# Tuning a minibinder against RimM, edit by edit

The target is RimM from Geovibrionaceae, a maturation factor that helps assemble the small ribosomal subunit.

Target sequence: MKLIRVGRLINTHGLDGELVLQVLTESPEVFDDMQYMMLAVKGNVQASLEIEYMQEYKGNILVGFAGVEDIDTAKKYKGMEVVIPEEMLPELDGEIYWHELEGCPVFDKNGELVGALADYMEAGGADIFRIKCEDEYYLISNNTDHVLEINVKEKKLVIDRIGLVSEKI

The starting design is a minibinder of 67 residues: NKVDLMVVFAKKFFYIEEDGEPYDPPPTKDQLEALEIIIKMLRGELKTEEEKKEARERLEEILKANQ

Structure prediction before any mutation:
Amino acid sequence: MKLIRVGRLINTHGLDGELVLQVLTESPEVFDDMQYMMLAVKGNVQASLEIEYMQEYKGNILVGFAGVEDIDTAKKYKGMEVVIPEEMLPELDGEIYWHELEGCPVFDKNGELVGALADYMEAGGADIFRIKCEDEYYLISNNTDHVLEINVKEKKLVIDRIGLVSEKI
Amino acid sequence: NKVDLMVVFAKKFFYIEEDGEPYDPPPTKDQLEALEIIIKMLRGELKTEEEKKEARERLEEILKANQ
């Protein structure tokens, strides 16, 4: 199971144990609901700390942690990285899933193999998956009637065959 | 002082994103349950002391079964 780096504690702030958090993620909204932070050094998780507060500070985040109440304690965490399970990232549209799902198997609702995910395109505000089956290509709109499951973790797509349109250019 | 079950679980079953992925077998059903508990802990979604206690006990069970 995978942890991703979303921030780094780059400095202490003041004398009361505050730390400056640099944001490293394109999805900074993950911090909005966070109540604990897992902290890592050199790819190894070392601690988890309860968040007492966070606020914007000069393009970074000022963080106060429970039990981190002086500068000497705060210095222990300087340079550590904030990591989260990748599952905490917001779900993304099909364009963003493309890099995770490229070449994945595509199944129908009966569990039968349809083909492999070959491409993703956005046309007129609609998301479209392109599926390779042998020497042919099919298109399916990414909607709940046709795309029944997008499983990034298991690297699979489940569709309804009714939604398939033969691609003839 | 007290055992941090999130840290212990994370050290045992997670890898941090780096160049060249290690062998990472599909998670077991118990490991997926532990993942959900850890996400709830990180988001503060366990509100009552009863919920927090159940979560800790379940994580301990999963760790023991995977020693």
């Amino acid at each position: 199971m995978k942890l991703i780096r979303v921030g780094r504690l780059i400095n202490t702030h003041g004398l009361d144990g505050e730390l400056v958090l640099q944001v490293l993620t394109e999805s900074p909204e993950v911090f909005d609901d966070m109540q604990y932070m897992m902290l890592a050094v050199k790819g190894n998780v070392q601690a988890s700390l309860e968040i007492e507060y966070m606020q914007e500070y000069k393009g970074n985040i000022l963080v106060g942690f429970a039990g981190v109440e002086d500068i000497d304690t705060a210095k222990k965490y300087k340079g550590m990285e904030v990591v989260i399970p990748e599952e905490m990232l917001p779900e993304l549209d099909g364009e963003i899933y493309w890099h995770e799902l490229e070449g994945c198997p595509v199944f129908d609702k009966n569990g039968e193999l349809v083909g492999a995910l070959a491409d993703y395109m956005e046309a007129g505000g609609a998301d479209i998956f392109r599926i390779k089956c042998e020497d042919e290509y099919y298109l399916i709109s990414n909607n709940t009637d046709h795309v029944l499951e997008i499983n990034v973790k298991e690297k699979k797509l489940v569709i309804d065959r009714i939604g398939l349109v033969s691609e003839k250019i | 002082n007290k055992v941090d079950l999130m840290v212990v679980f994370a050290k045992k079953f997670f890898y941090i994103e780096e160049d060249g992925e290690p062998y990472d077998p599909p998670p077991t059903k118990d490991q997926l349950e532990a993942l959900e508990i850890i996400i709830k802990m990180l988001r503060g979604e366990l509100k009552t002391e009863e919920e927090k206690k159940e979560a800790r006990e379940r994580l301990e069970e999963i760790l023991k079964a995977n020693q």

The site it first occupies includes the target's N-terminal strand, M1 to R5, and a largely nonpolar surface formed by Y36, M38, V45, V83, P85 and M88. The binder lays a strand alongside the target's and brings in a helix on either side.

Every structure and outcome here is a computer prediction, with nothing measured in the lab. Each trial edits the best design so far, the incumbent, and is compared with it. Edited positions always belong to the binder.

## Trial 1: F14->G

Problem: What happens when F14, in the binder's strand, loses its side chain?

Solution: With F14->G, predicted binding is reduced. The phenyl ring rests against target M1, K2, L3 and P85, whereas glycine only grazes M1 and L3. New contacts elsewhere do not compensate, which suggests that this nonpolar patch needs filling. The starting design stays.

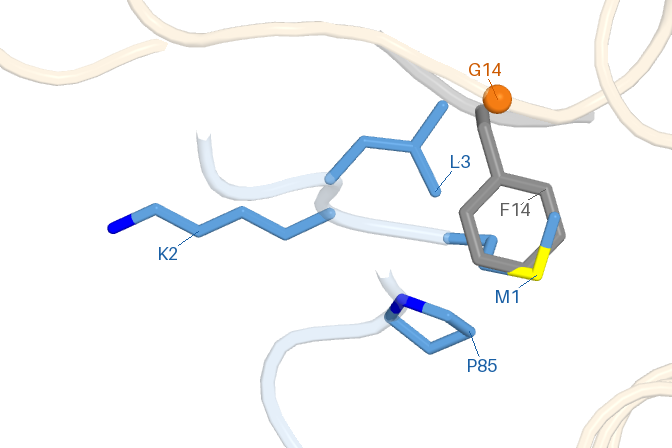
F14->G beside target M1, K2, L3 and P85, with the old side chain in gray, the new in orange and the target's residues in blue. Dashes in these pictures mark polar contacts in a single prediction; the description keeps to bonds found in a majority of the models.

## Trial 2: A10->G

Problem: How does glycine fare in place of A10, in the binder's first helix?

Solution: A10->G causes a large predicted loss. The alanine's methyl group sits against target V45, and without it the binder has no reliable modelled position. Glycine removes that contact and also tends to destabilize helices, so either effect could be responsible.

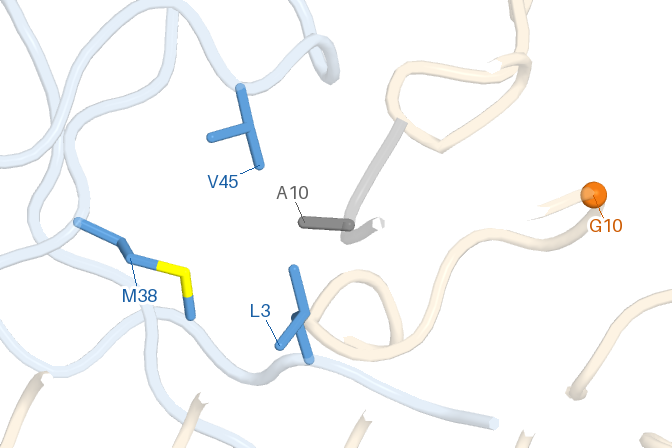
A10->G, laid onto the earlier pose, near target L3, M38 and V45.

## Trial 3: Y15->L and L42->F

Problem: What comes of trading an aromatic for leucine in the strand, and the reverse in the second helix?

Solution: Y15->L with L42->F makes the modelled interaction far weaker. In the incumbent, Y15 pairs its backbone with target M1 and L3 and leans on M1 and K2. L42 nestles among target Y36, M38, P85 and M88, with backbone hydrogen bonds to Q35 and Y36. The variant has no trustworthy pose, and the blame cannot be divided between the edits.

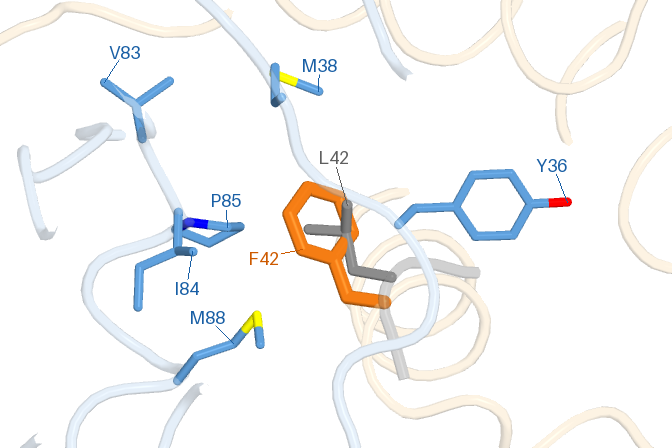
L42->F among target Y36, M38, P85 and M88.

## Trial 4: E17->V

Problem: Does valine suit the loop position just past the binder's strand?

Solution: The predicted effect of E17->V is negative. Valine keeps the contact with target K2 and the backbone hydrogen bonds to L3 and R5, and even adds packing against I4. Those contacts do not explain the loss, though giving up a negative charge near K2 and R5 may matter.

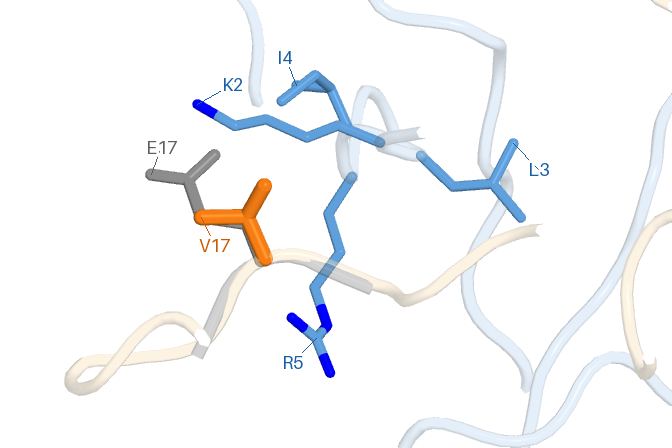
E17->V alongside target K2, L3, I4 and R5.

## Trial 5: E21->Q

Problem: What does neutralizing E21, further along the same loop, do?

Solution: E21->Q leaves predicted binding about the same. The glutamate only brushes target K2, and glutamine makes no lasting contact. This peripheral charge seems to matter little, and the edit is not kept.

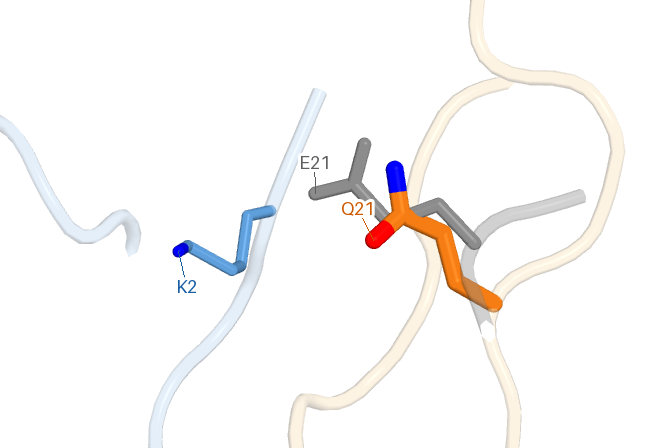
E21->Q near target K2.

## Trial 6: D4->N and I16->V

Problem: How does the binder respond to an amide at loop position 4 and a shorter side chain at strand position 16?

Solution: D4->N with I16->V gives a predicted loss. D4 hydrogen-bonds to both the backbone and side chain of target S48, while asparagine keeps only the backbone bond. Valine touches the same target residues as isoleucine: L3, R5, G43 and V83. The looser hold on S48 is a plausible cause, but this trial alone cannot separate the edits.

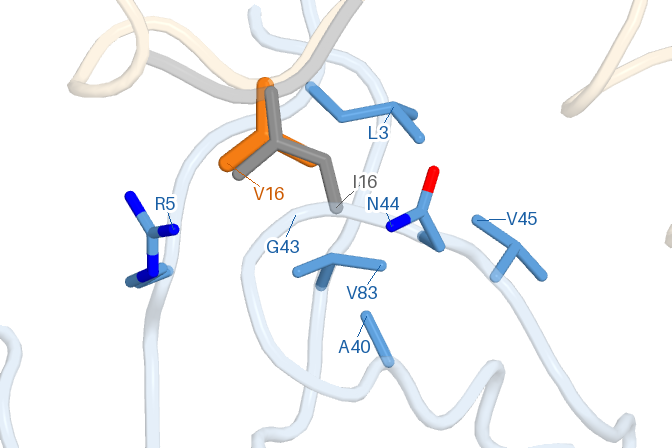
I16->V among target L3, R5, G43 and V83.

## Trial 7: I16->V

Problem: What does valine at position 16 do by itself?

Solution: Predicted binding is essentially unchanged by I16->V. Valine is one carbon smaller but similarly branched, and still reaches target L3, R5, G43 and V83. That points to D4->N as the likely source of the loss in trial 6. The incumbent keeps its isoleucine.

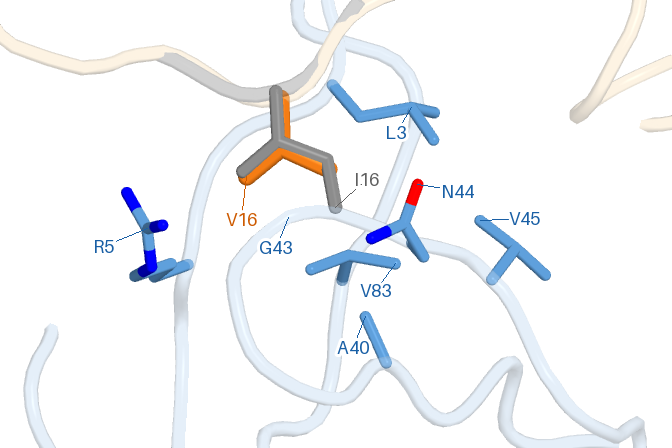
I16->V with target L3, R5, G43 and V83 around it.

## Trial 8: F13->V

Problem: What follows from putting valine at the end of the binder's first helix?

Solution: The modelled interaction gets weaker with F13->V. F13 makes a backbone hydrogen bond with target M1, whereas valine merely rests against that residue. The bond from binder E17's backbone to target R5 also goes. Valine, branched close to its backbone, may distort the turn that lines up the strand.

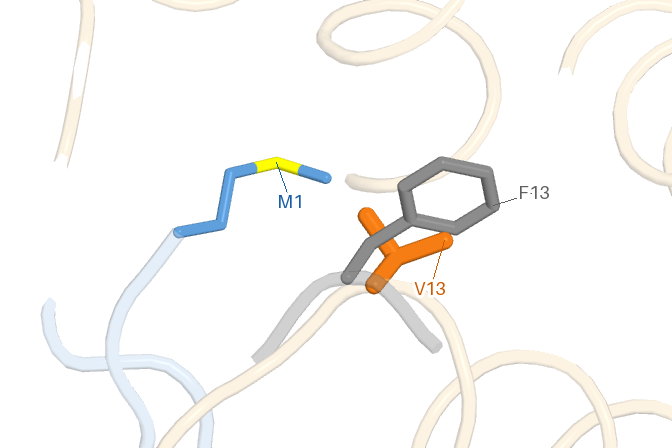
F13->V beside target M1, with the old binder laid onto the new pose.

## Trial 9: D24->N

Problem: What changes when D24, in the binder's long loop, becomes its neutral amide?

Solution: D24->N improves predicted binding. The aspartate hydrogen-bonds to the backbone of target M1. Asparagine instead packs against and hydrogen-bonds to target D145, while its backbone bonds to H146. Nearby, binder P26 now meets target G163 and V165, and P27 meets S141.

An aspartate would be repelled by D145, whereas an amide can donate a hydrogen bond to it. That probably lets the loop settle on this second patch of the target. This variant becomes the incumbent.

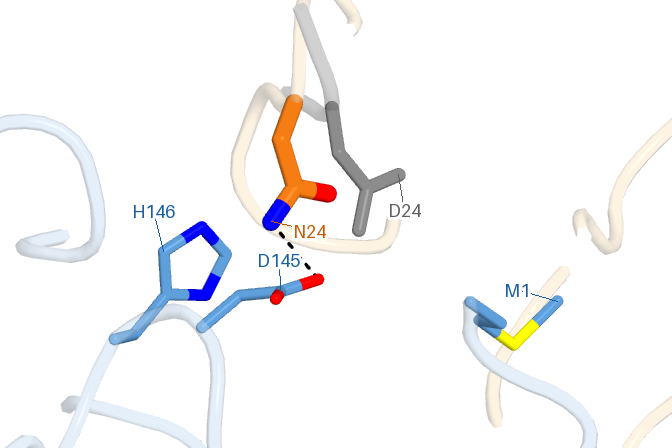
D24->N with target M1, D145 and H146, the old binder laid onto the new pose.

## Trial 10: L42->E

Problem: How does a charge fare at position 42 in the second helix?

Solution: L42->E brings a large predicted loss. Leucine is enclosed by target Y36, M38, P85 and M88, and the glutamate variant finds no convincing placement. Burying a carboxylate among these mostly nonpolar groups would strip away its water with little in return.

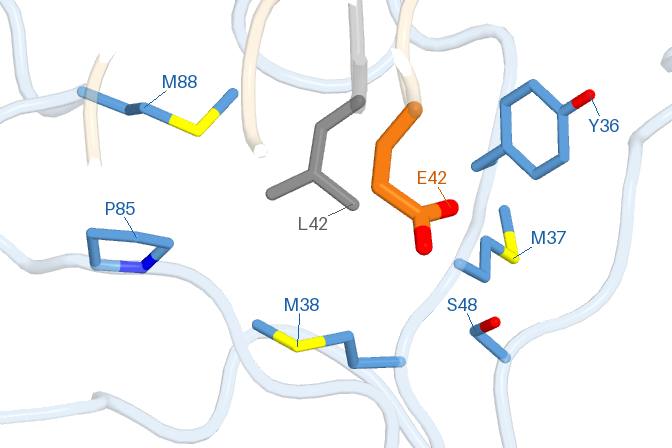
L42->E, laid onto the earlier pose, among target Y36, M38, P85 and M88.

## Trial 11: I16->V and G20->K

Problem: What happens when valine at position 16 is paired with lysine in the long loop?

Solution: Under I16->V and G20->K, predicted binding is sharply reduced. Valine keeps isoleucine's partners, and neither glycine nor lysine at position 20 holds a contact with the target. Further along, however, N24 loses its bond to target H146, and P26 leaves G163 and V165. Since valine was neutral in the starting design, the loop may depend on glycine's flexibility, although G20->K is not tested alone.

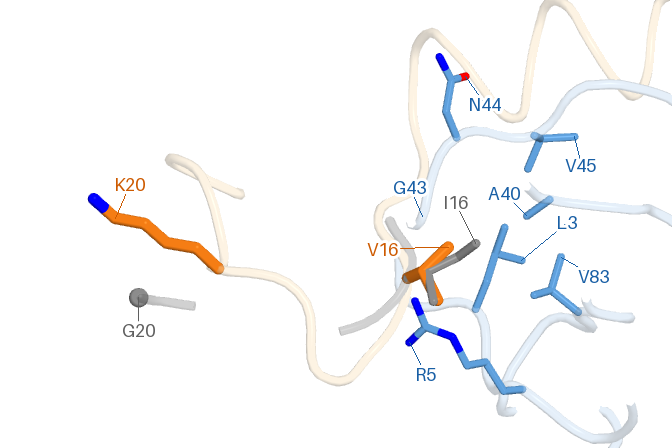
The trial of I16->V and G20->K, with target L3, R5, G43 and V83 drawn.

## Trial 12: A10->D

Problem: What does aspartate do in place of the first helix's A10?

Solution: The predicted effect of A10->D is strongly negative. Alanine's contact with target V45 gives way to a complex that cannot be modelled with confidence. Aspartate puts a charge against a nonpolar neighbor and, like glycine in trial 2, is a poorer helix former. Both results suggest that this spot suits a small, nonpolar, helix-friendly residue.

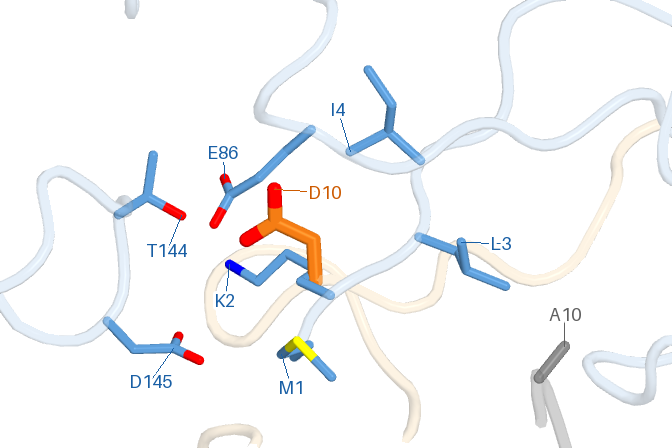
A10->D, laid onto the earlier pose, with target M1, K2, L3 and D145 among the residues drawn.

## Trial 13: D4->N and I16->V

Problem: How does the pair from trial 6 behave now that the incumbent carries N24?

Solution: D4->N with I16->V makes the modelled interaction much weaker. Again asparagine bonds only to the backbone of target S48, and valine preserves the packing at position 16. The distant loop also loosens: N24 loses target H146, P26 loses V165 and P27 loses S141. A change in anchoring at one edge may shift how the whole binder sits.

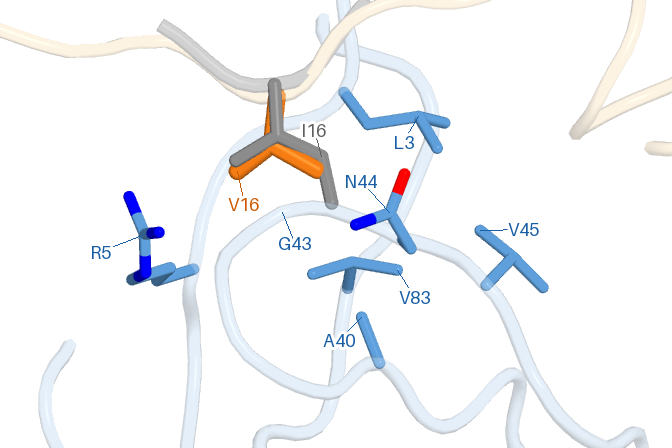
I16->V next to target L3, R5, G43 and V83.

## Trial 14: D4->N

Problem: What is the effect of asparagine at position 4 alone?

Solution: D4->N produces a large predicted loss. Aspartate's hydrogen bonds with target S48 dwindle to a glancing touch, and the long loop lets go of target H146, G163 and V165. A new salt bridge from binder E17 to target K2 does not offset this. The carboxylate seems better able to accept bonds from both the serine's hydroxyl and its backbone, consistent with trials 6 and 13.

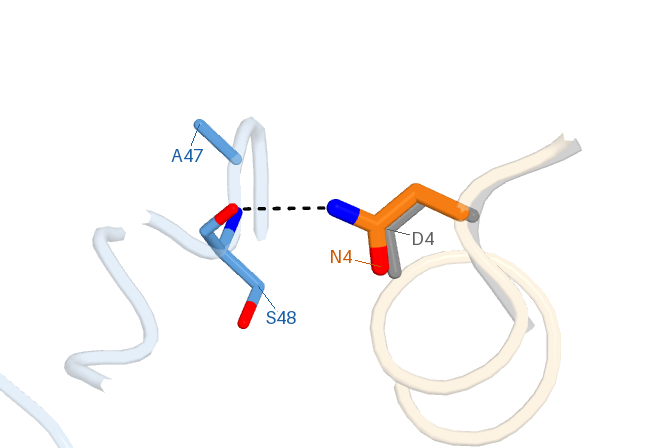
D4->N beside target A47 and S48.

## Trial 15: P27->K and E36->P

Problem: What results from removing a proline from the long loop and adding one to the second helix?

Solution: Predicted binding falls steeply with P27->K and E36->P. P27 lies against target S141, while lysine reaches to M1 and forms a salt bridge with E87. E36 touches target G124, a contact that proline lacks. Binder P26 also leaves target G163 and V165, and D4 loses its bond to the S48 side chain. Proline may disrupt the helix, or lysine may redirect the loop; the trial cannot say which.

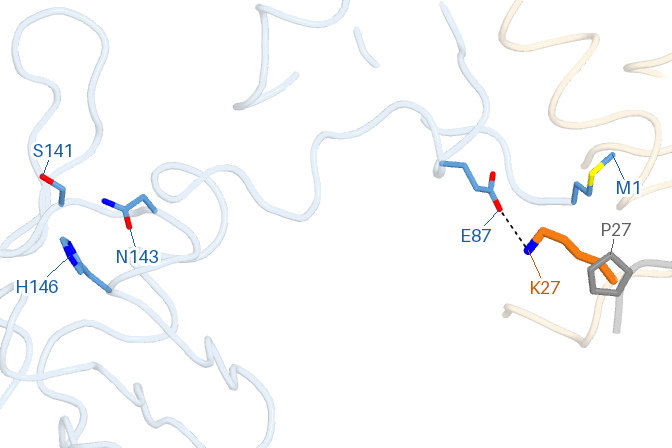
P27->K with target M1, E87, S141 and H146.

## Trial 16: Q31->N

Problem: What does shortening Q31, in the second helix, do?

Solution: Q31->N weakens the modelled interaction. Both amides pack against target M1, so the local contact offers no explanation. The loop shifts, however: it gains packing on target I162 and H146, but N24's bond to H146 and P26's contacts with G163 and V165 disappear. Asparagine's lower helix preference might contribute.

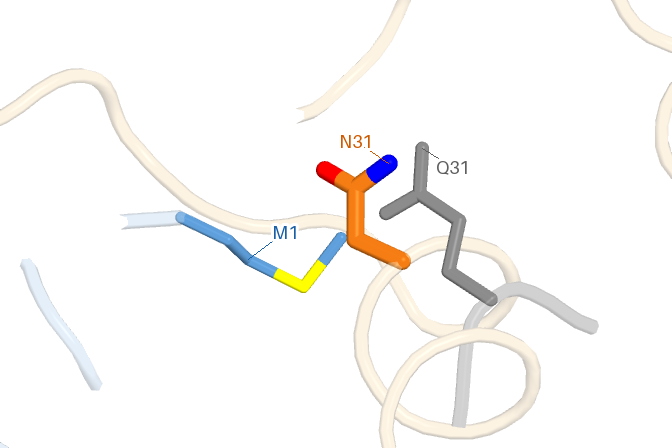
Q31->N against target M1.

## Trial 17: F14->I

Problem: How does a branched hydrophobic residue compare with the ring at strand position 14?

Solution: F14->I leads to a large predicted loss. The incumbent's ring covers target M1, L3 and P85, and with isoleucine no dependable pose emerges. Taken with trial 1, this suggests that the ring's size and flat shape matter beyond hydrophobicity. The contacts do not reveal why isoleucine is so disruptive.

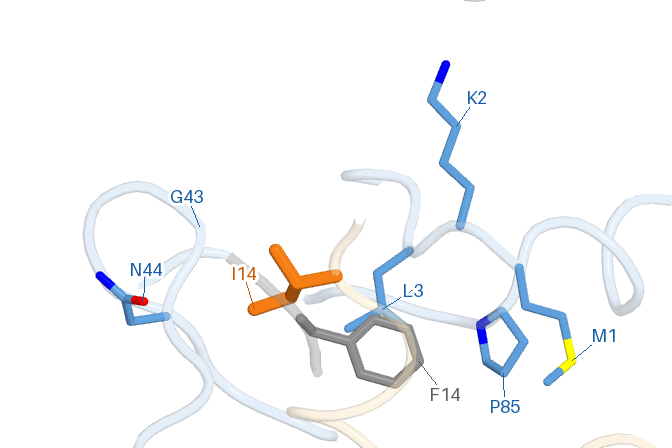
F14->I near target M1, K2, L3 and P85.

## Trial 18: I16->L and P26->N

Problem: What do leucine in the strand and asparagine in the long loop do together?

Solution: The predicted effect of I16->L with P26->N is negative. Leucine keeps isoleucine's partners and adds target I4. Asparagine hydrogen-bonds to target H146 and the backbone of G163, but gives up proline's packing on V165. Binder P27 also leaves target S141, and I39 leaves P85. The new polar bonds may not repay the lost packing and rigidity, though neither edit is isolated.

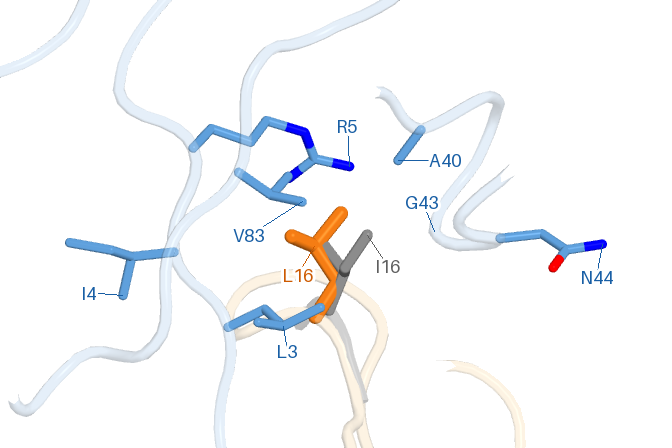
I16->L among target L3, I4, R5, G43 and V83.

## Trial 19: I16->V and E18->G

Problem: What happens when valine at position 16 is paired with glycine early in the long loop?

Solution: I16->V with E18->G yields a predicted gain. Valine retains the usual partners. E18 had a salt bridge with target R5 in the starting design, but has no stable contact in the incumbent, and neither does glycine. The changes appear at other residues: binder D19 forms a salt bridge with target R5, E17 packs against I4, and P26 adds I162.

Glycine may let the loop bend so that D19 reaches the arginine, though the credit belongs to the pair. Both edits are kept.

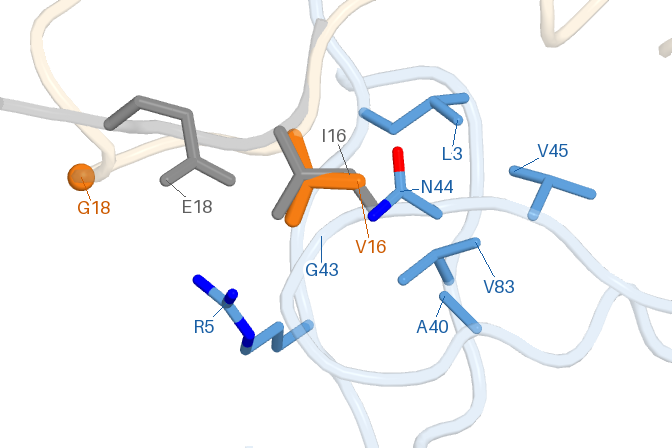
The trial of I16->V and E18->G, with target L3, R5, G43 and V83 drawn.

## What RimM wants from a binder

The best design overall comes from trial 19 and carries I16->V, E18->G and D24->N. Its predicted binding is far better than the starting design's, and its interface is modelled with confidence.

Final sequence: NKVDLMVVFAKKFFYVEGDGEPYNPPPTKDQLEALEIIIKMLRGELKTEEEKKEARERLEEILKANQ

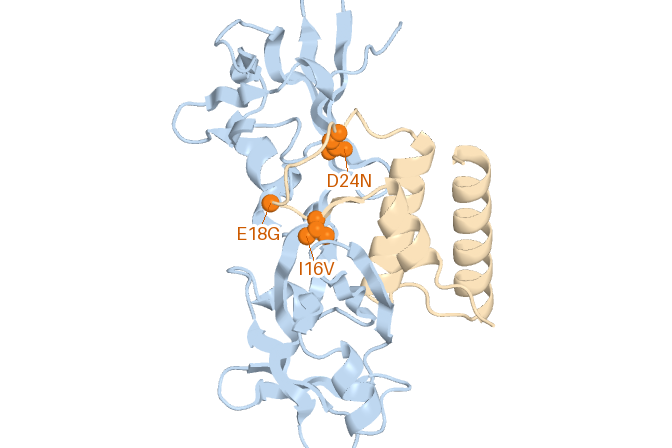
The final complex, with the target in pale blue, the binder in pale orange and the side chains that differ from the start as orange spheres.

The predictions favor a binder strand paired with the target's N-terminus and surrounded by well-fitted nonpolar side chains. That means phenylalanine at 14 over target M1, L3 and P85, isoleucine or valine at 16 against L3 and V83, alanine at 10 against V45, and leucine at 42 among Y36, M38, P85 and M88. Beside these, F13, E17 and Q31 each fare better than the replacement tried.

At the edges, the favored chemistry is specific: aspartate at 4 for target S48, but asparagine at 24 for target D145. The best design's long loop also sets D19 against target R5, P26 against I162, G163 and V165, and P27 against S141, with glycines at 18 and 20 that may help it bend.

The predictions argue against negative charge at 10 or 42, glycine at 10 or 14, and swapping the ring at 14 for isoleucine. They also caution against trading away the loop's hold on target H146, G163 and V165 for a new salt bridge elsewhere.